Researcher: The target is an EfeO-type cupredoxin-like domain-containing protein from Sulfitobacter. The site mixes small and hydrophobic residues with acidic ones, across strands and loops. How does a nanobody cover the greasy parts while accommodating the charges?

The target sequence is: MLSSYRKSAGALALALSVCAASAMAENRNVLIVDGAYFPALSHVQPGDQVVFTNNATGSHTITGEGDAWTSDAIPVNGSYTLDITAETPTTFSGQTLEEPAFEGAISFD

The starting nanobody is: QVQLQESGGGLVQAGGSLRLSCAVSGIRVSELVTYWYRQAPGKQRELVAIINEDVPYPYADSAKGRFTISRDNTKNTVYLQMDNLKPEDTAVYYCNAFRRGSVYWGQGTQVTVSS

Structure prediction before any mutation:
């Protein structure tokens, strides 16, 4: 079972069907506040999830660099879960109504 | 290269005031989103305040009305003014900044509030 989930083993990936690594994934929490993401930079690996929680005063939409992904509108006190892959762009940005746009990032280190 | 250096911590009696400074070098402070957060012994790190585009966001409920974040672009420094200090404010206070996918850290400054 666990050997089929080892995403870091390239030879195993070629020999086995790709399975979601969510059973081994870690959740990274990002708080959306007025004017910023907290933390602004999250350290992740492919297979992790980033959970955004909207604690700002208005609805917030996040877009990954190059429109690679979007959360659509996250209501106040709502959340959005981003599944991280090796192709997920490292920056994202968004805006809460009447606030300046602001940026966050992920790092694969 | 970008560096952040905190100062202004120390020992203060309850009800007193301190002003923390985060001196920035290597980049204009106006290009950063700057955070103050704190960590008390045995507690999780807590966001205190943010300044972005000269707009302050006091965040922590315990700090609202008592703490004020500000920025002086001529001194390239971000401040945290802390008034009416309480023993519960005892913590290491950290300055942290973000710009275009890069994060910068200060070393932290100890604030100790005696009763």
């Amino acid at each position: 079972m666990l050997s089929s989930y080892r995403k870091s083993a390239g030879a195993l990936a070629l020999a086995l069907s790709v399975c979601a690594a969510s059973a081994m994934a870690e959740n990274r929490n990002v708080l959306i506040v007025d004017g910023a993401y907290f933390p602004a930079l999250s350290h992740v690996q492919p297979g992790d999830q980033v959970v955004f929680t909207n604690n700002a005063t208005g609805s917030h939409t996040i877009t990954g660099e190059g429109d690679a992904w979007t959360s659509d509108a996250i209501p106040v006190n709502g959340s959005y879960t981003l599944d991280i892959t090796a192709e997920t762009p490292t920056t994202f940005s968004g805006q809460t109504l009447e606030e300046p746009a602001f940026e966050g990032a992920i790092s694969f280190d | 290269q970008v560096q952040l250096q905190e100062s202004g911590g120390g020992l203060v009696q309850a009800g007193g005031s301190l002003r923390l400074s985060c001196a920035v070098s290597g980049i204009r402070v106006s290009e950063l989103v700057t955070y103050w957060y704190r960590q008390a012994p045995g507690k999780q790190r807590e966001l205190v305040a943010i300044i972005n585009e000269d707009v302050p966001y006091p965040y922590a409920d315990s700090a609202k009305g008592r703490f004020t974040i500000s920025r002086d672009n001529t001194k390239n420094t971000v401040y945290l003014q802390m008034d009416n200090l309480k023993p519960e404010d005892t913590a290491v206070y950290y300055c942290n900044a973000f710009r275009r996918g890069s994060v910068y850290w200060g070393q932290g400054t100890q604030v100790t509030v005696s009763s």

Modeller: Every structure and outcome here reflects a model's prediction, and none is a laboratory measurement. Numbering runs sequentially along each chain, without an antibody scheme. Each round is compared with the reference, the best design so far.

Researcher: The first swap is Y to T at position 57, in CDR2. That tyrosine lies against target D34, G35 and E99, and hydrogen-bonds to E99.

Modeller: The variant is expected to be a much weaker binder, and the model cannot place it reliably. Threonine may be too short and polar to cover this loop.

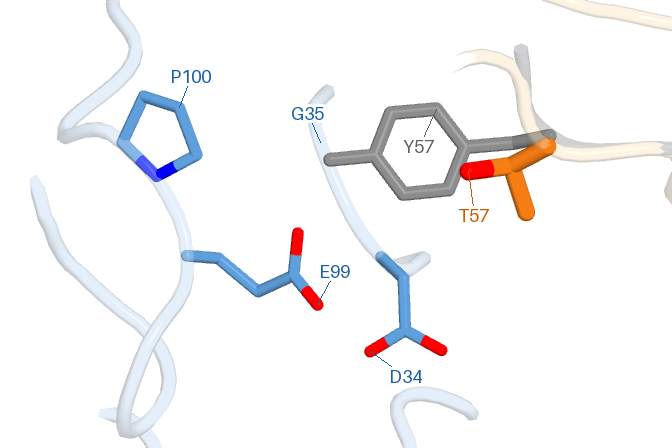
Y to T at position 57 near target D34, G35, E99 and P100, with the old side chain gray, the new one orange and the target blue. Throughout, dashed lines are the polar contacts of just the one model drawn; the text counts only contacts that most of the models share.

Researcher: What about D to Y at position 54 with V to E at position 103? Binder D54 has no steady contact, while V103, in CDR3, touches target L41.

Modeller: The pair is predicted to be tolerated, with no clear gain, so the reference stays. Y54 reaches target P100, and the new glutamate still rests on L41, presumably through its carbon stem.

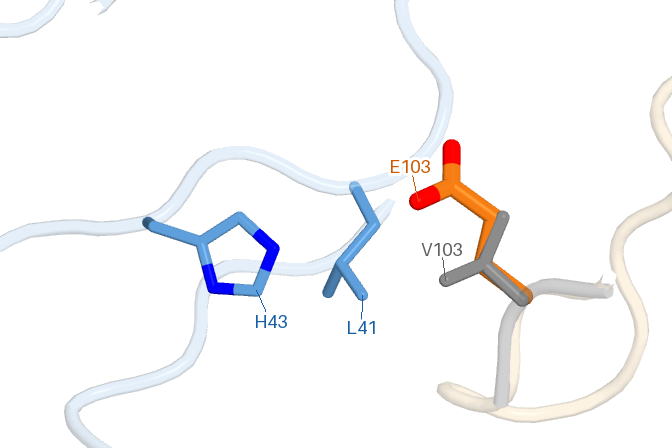
V to E at position 103, with target L41 and H43.

Researcher: Next come R to S at position 28, in CDR1, and R to G at position 99, in CDR3. Neither arginine holds a steady contact with the target.

Modeller: Predicted affinity decreases sharply, and no convincing pose emerges. The contacts don't explain it, and neither swap can be singled out.

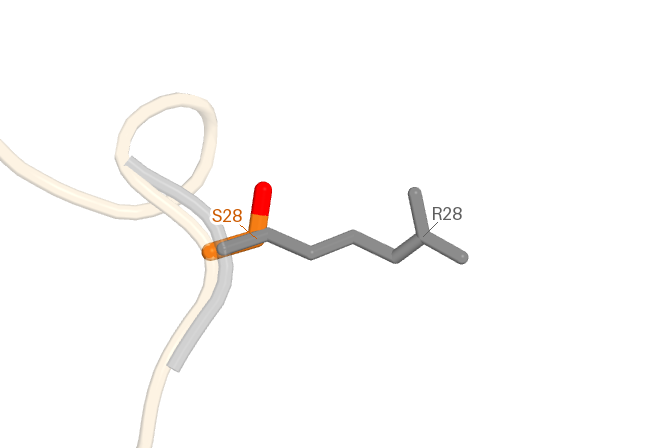
R to S at position 28, with no target residue close enough to draw.

Researcher: Suppose R to G at position 99 comes with P to V at position 58, another binder residue without a steady contact.

Modeller: That design is far less likely to bind, by the model, and has no dependable pose. Losing a proline and gaining a glycine might loosen the loops, but that is a guess.

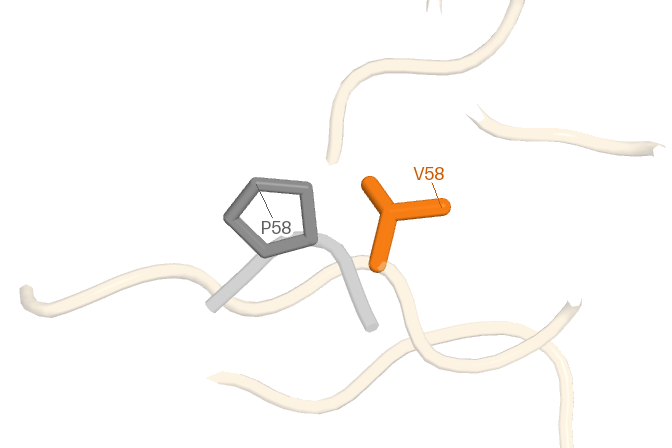
P to V at position 58, with no target residue in range.

Researcher: Now Y to V at both positions 35 and 59. Binder Y35 touches target A36, F38 and A40 and hydrogen-bonds to the backbone of target Y37. Binder Y59 meets target L31 and V33 and hydrogen-bonds to target N55.

Modeller: Together they are predicted to be harmful, and the placement becomes uncertain. Two rings and their hydrogen bonds go at once, so either loss could matter.

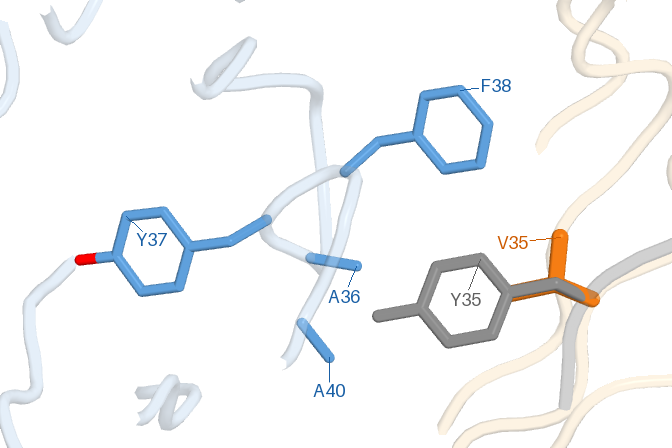
Y to V at position 35, with target A36, Y37, F38 and A40.

Researcher: How about V to A at position 33 with I to F at position 50? The binder's V33 only grazes target G35 and A36, while its I50 sits against target V33 and A36.

Modeller: A much weaker binder is expected, with no trustworthy pose. The ring may crowd that spot, though the alanine could also contribute.

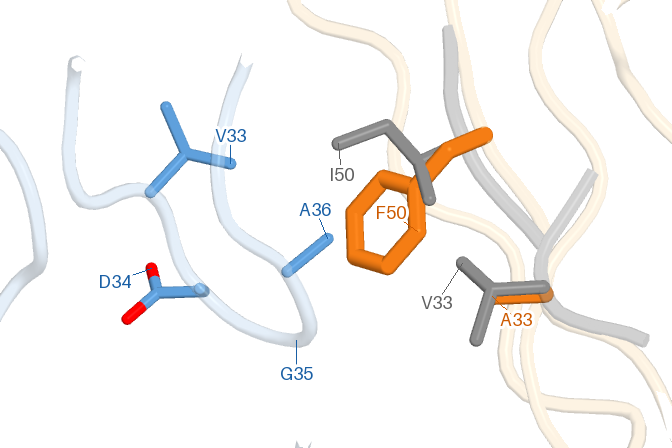
I to F at position 50 and V to A at position 33, with target V33, D34, G35 and A36.

Researcher: Take Y to Q at position 57, replacing the tyrosine over target D34, G35 and E99.

Modeller: It is predicted to be severely damaging, and the model settles on no pose. Glutamine can hydrogen-bond, so that ability alone seems insufficient here. Like threonine, it offers less nonpolar surface than tyrosine.

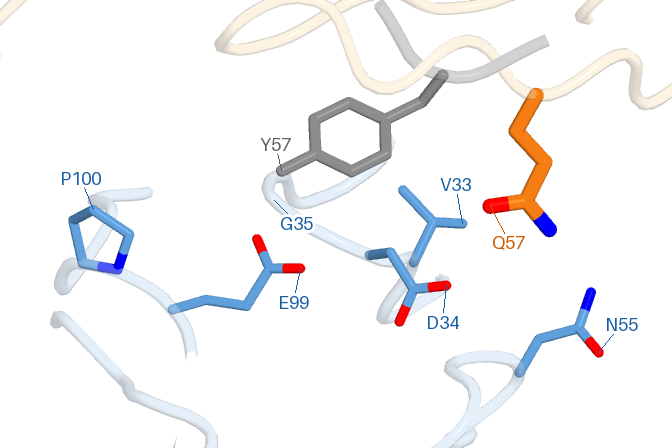
Y to Q at position 57, with nearby target residues including V33, D34, G35 and E99.

Researcher: And I to S at position 50 alone, where the isoleucine meets target V33 and A36?

Modeller: Predicted affinity decreases steeply, leaving no reliable placement. Serine probably leaves a polar gap beside two hydrophobic side chains. This design appears to depend on the isoleucine's greasy bulk.

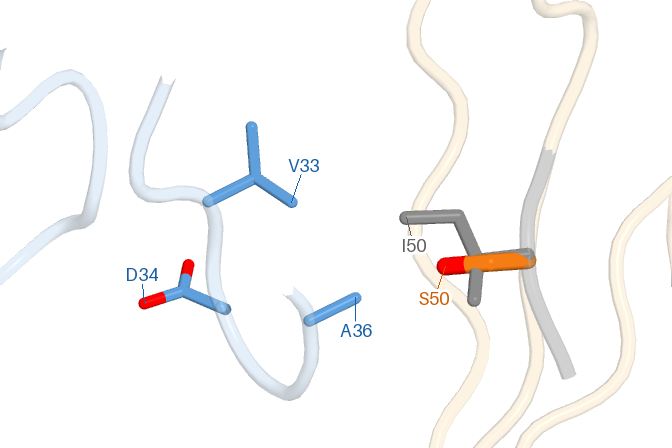
I to S at position 50, with target V33, D34 and A36.

Researcher: Then there is Y to N at position 35. The tyrosine covers target A36, F38 and A40 and bonds to the backbone of target Y37.

Modeller: By the model, binding becomes much less likely, and the pose is unresolved. This swap isolates position 35. Asparagine probably can neither cover that patch nor reach the backbone.

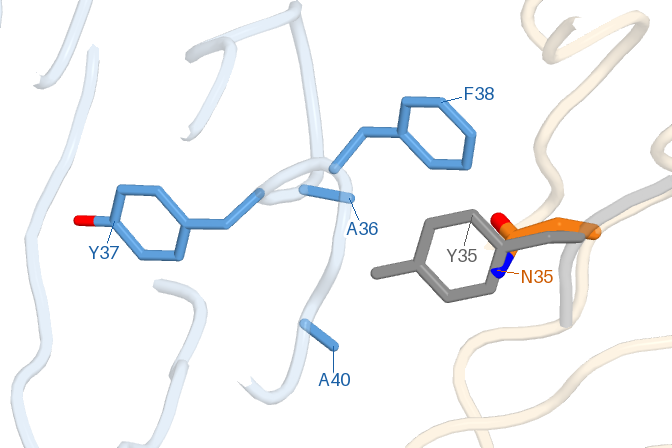
Y to N at position 35, with target A36, Y37, F38 and A40.

Researcher: Consider Y to I at position 57 with V to E at position 103. The old residues touch target D34, G35 and E99, and target L41, respectively.

Modeller: Predicted affinity increases, and this becomes the reference. I57 gives up the hydrogen bond to E99 but lies on target V33, D34 and G35, while binder E103 stays on L41. Binder F98 gains L41 too, although binder Y35 loses A36 and I50 loses V33. Isoleucine may supply the nonpolar surface that threonine and glutamine lack, but the two swaps share the credit.

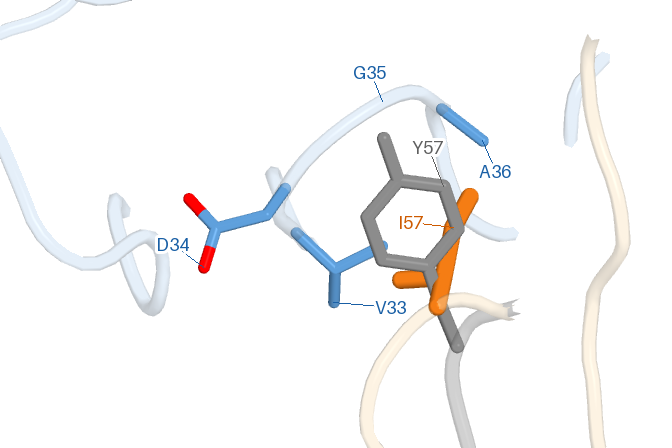
Y to I at position 57, with target V33, D34, G35 and A36.

Researcher: From there, what of Y to F at position 35 and I to D at position 57? Binder Y35 now touches target Y37 and A40, keeping its backbone bond, and I57 covers target V33, D34 and G35.

Modeller: The combination is predicted to be very harmful, with no credible pose. Phenylalanine lacks the hydroxyl for that bond, and aspartate puts a negative charge beside target D34. Either could be responsible.

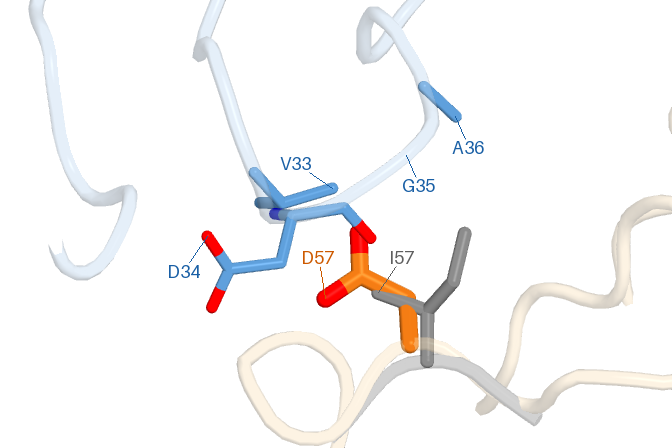
I to D at position 57, with target V33, D34, G35 and A36.

Researcher: The next round pairs D to Y at position 54 with R to G at position 99. Neither old residue steadily touches the target.

Modeller: This is expected to be a stronger binder, and both swaps enter the reference. Y54 rests on target P100, G99 makes no steady contact, and binder I50 loses target A36. Aromatic rings pair well with proline, which may help. Yet both swaps appear in earlier designs that bring no gain, so their effects seem to depend on the surrounding sequence.

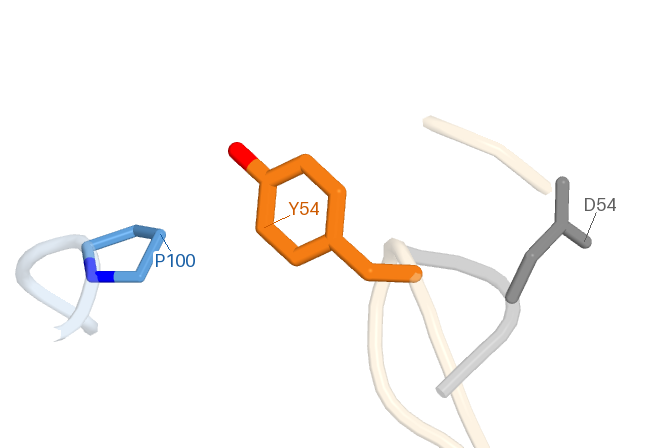
D to Y at position 54, with target P100.

Researcher: What happens with V to G at position 55, a CDR2 residue with no steady target contact?

Modeller: The swap is predicted to be advantageous and is carried forward. Glycine makes no steady contact either, but binder Y35 gains contact with target Y37, and I57 with target A36. Its backbone freedom may let CDR2 settle more closely.

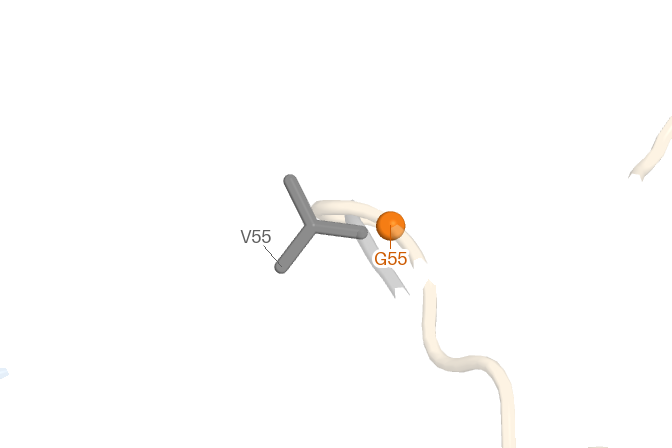
V to G at position 55, with no target residue near enough to show.

Researcher: Now P to R at position 56 and P to V at position 58. Both binder prolines lack steady contacts.

Modeller: They are predicted to be harmless but no real help, so the reference stands. R56 forms salt bridges with target D34 and E99, V58 touches target V33 and D34, and binder N52 packs against G35. Meanwhile I57 loses V33 and D34, and binder Y35 loses its packing on target Y37. The gains and losses may simply cancel.

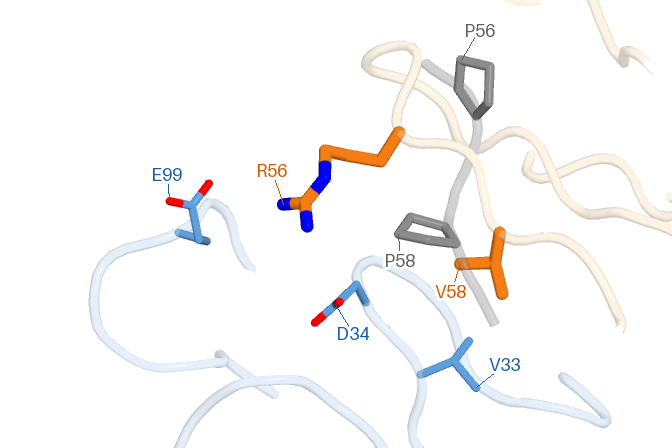
P to R at position 56 and P to V at position 58, with target V33, D34 and E99.

Researcher: What about F to M at position 98? This CDR3 ring spans target A40, L41, E103, G104 and A105.

Modeller: Predicted affinity decreases greatly. Methionine keeps A40, G104 and A105 but misses L41 and E103, and binder Y35 loses target F38. A flexible hydrophobic chain seems a poor substitute for a broad, flat ring.

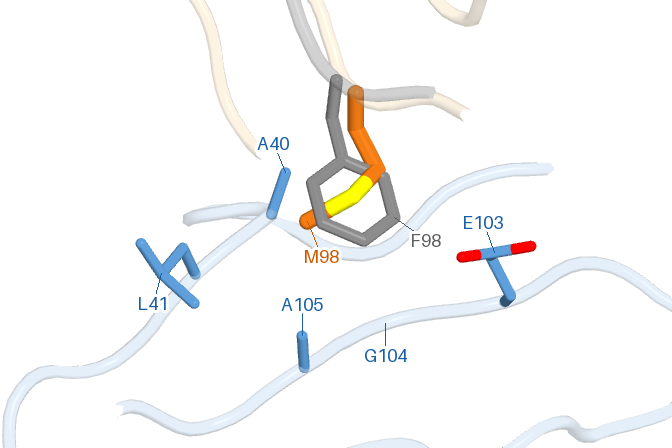
F to M at position 98, with target A40, L41, E103, G104 and A105.

Researcher: And F to E at position 98, replacing the same ring on that patch?

Modeller: The result is far less likely to bind, by the model, which finds no secure pose. Besides removing the ring, the swap probably forces a charge onto a largely nonpolar surface, near the target's own E103.

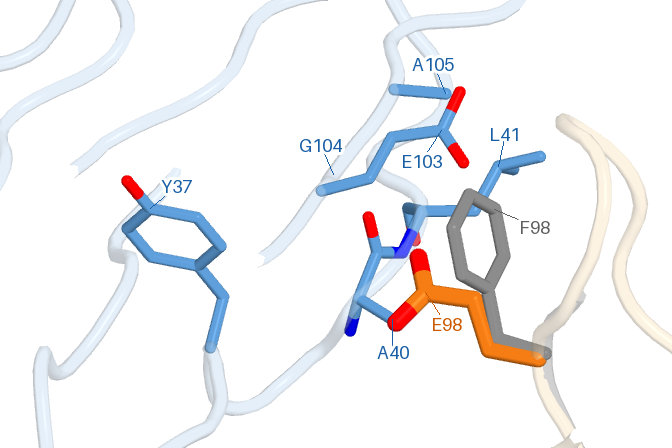
F to E at position 98, with target Y37, A40, L41, E103, G104 and A105.

Researcher: Which design comes out best overall?

Modeller: The reference carrying Y54, G55, I57, G99 and E103. It is expected to be a much stronger binder than the start, and its interface is confidently predicted.

Its sequence is: QVQLQESGGGLVQAGGSLRLSCAVSGIRVSELVTYWYRQAPGKQRELVAIINEYGPIPYADSAKGRFTISRDNTKNTVYLQMDNLKPEDTAVYYCNAFGRGSEYWGQGTQVTVSS

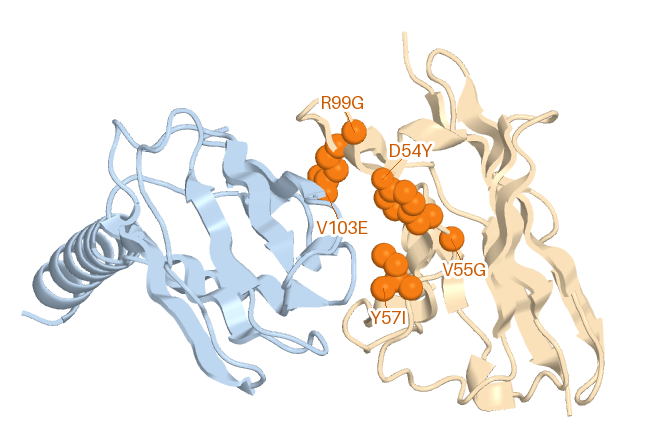
The final complex, with the target pale blue, the binder pale orange and the changed side chains as orange spheres.

Researcher: So what does this target want from a binder?

Modeller: The predictions favor nonpolar cover anchored by hydrogen bonds to the target's backbone. They favor phenylalanine at binder position 98, across target A40, L41 and E103 to A105, and tyrosine at 35, which touches target Y37, F38 and A40 and bonds to the backbone of that Y37. Binder N52 bonds to the backbone of target G35, while framework Y37 and L47 meet target F38.

Position 57 seems to need a sizeable hydrophobic side chain, with isoleucine covering target V33 to A36. Glycine at 55 appears to help indirectly. Binder Y54 on target P100, along with G99 and E103, belongs to the best design, though none has separate credit.

The predictions argue against small or polar replacements at 35, 50 and 57, and against trading the ring at 98 for a flexible or acidic chain. New salt bridges to the acidic rim bring no predicted gain here, where they come with lost packing nearby.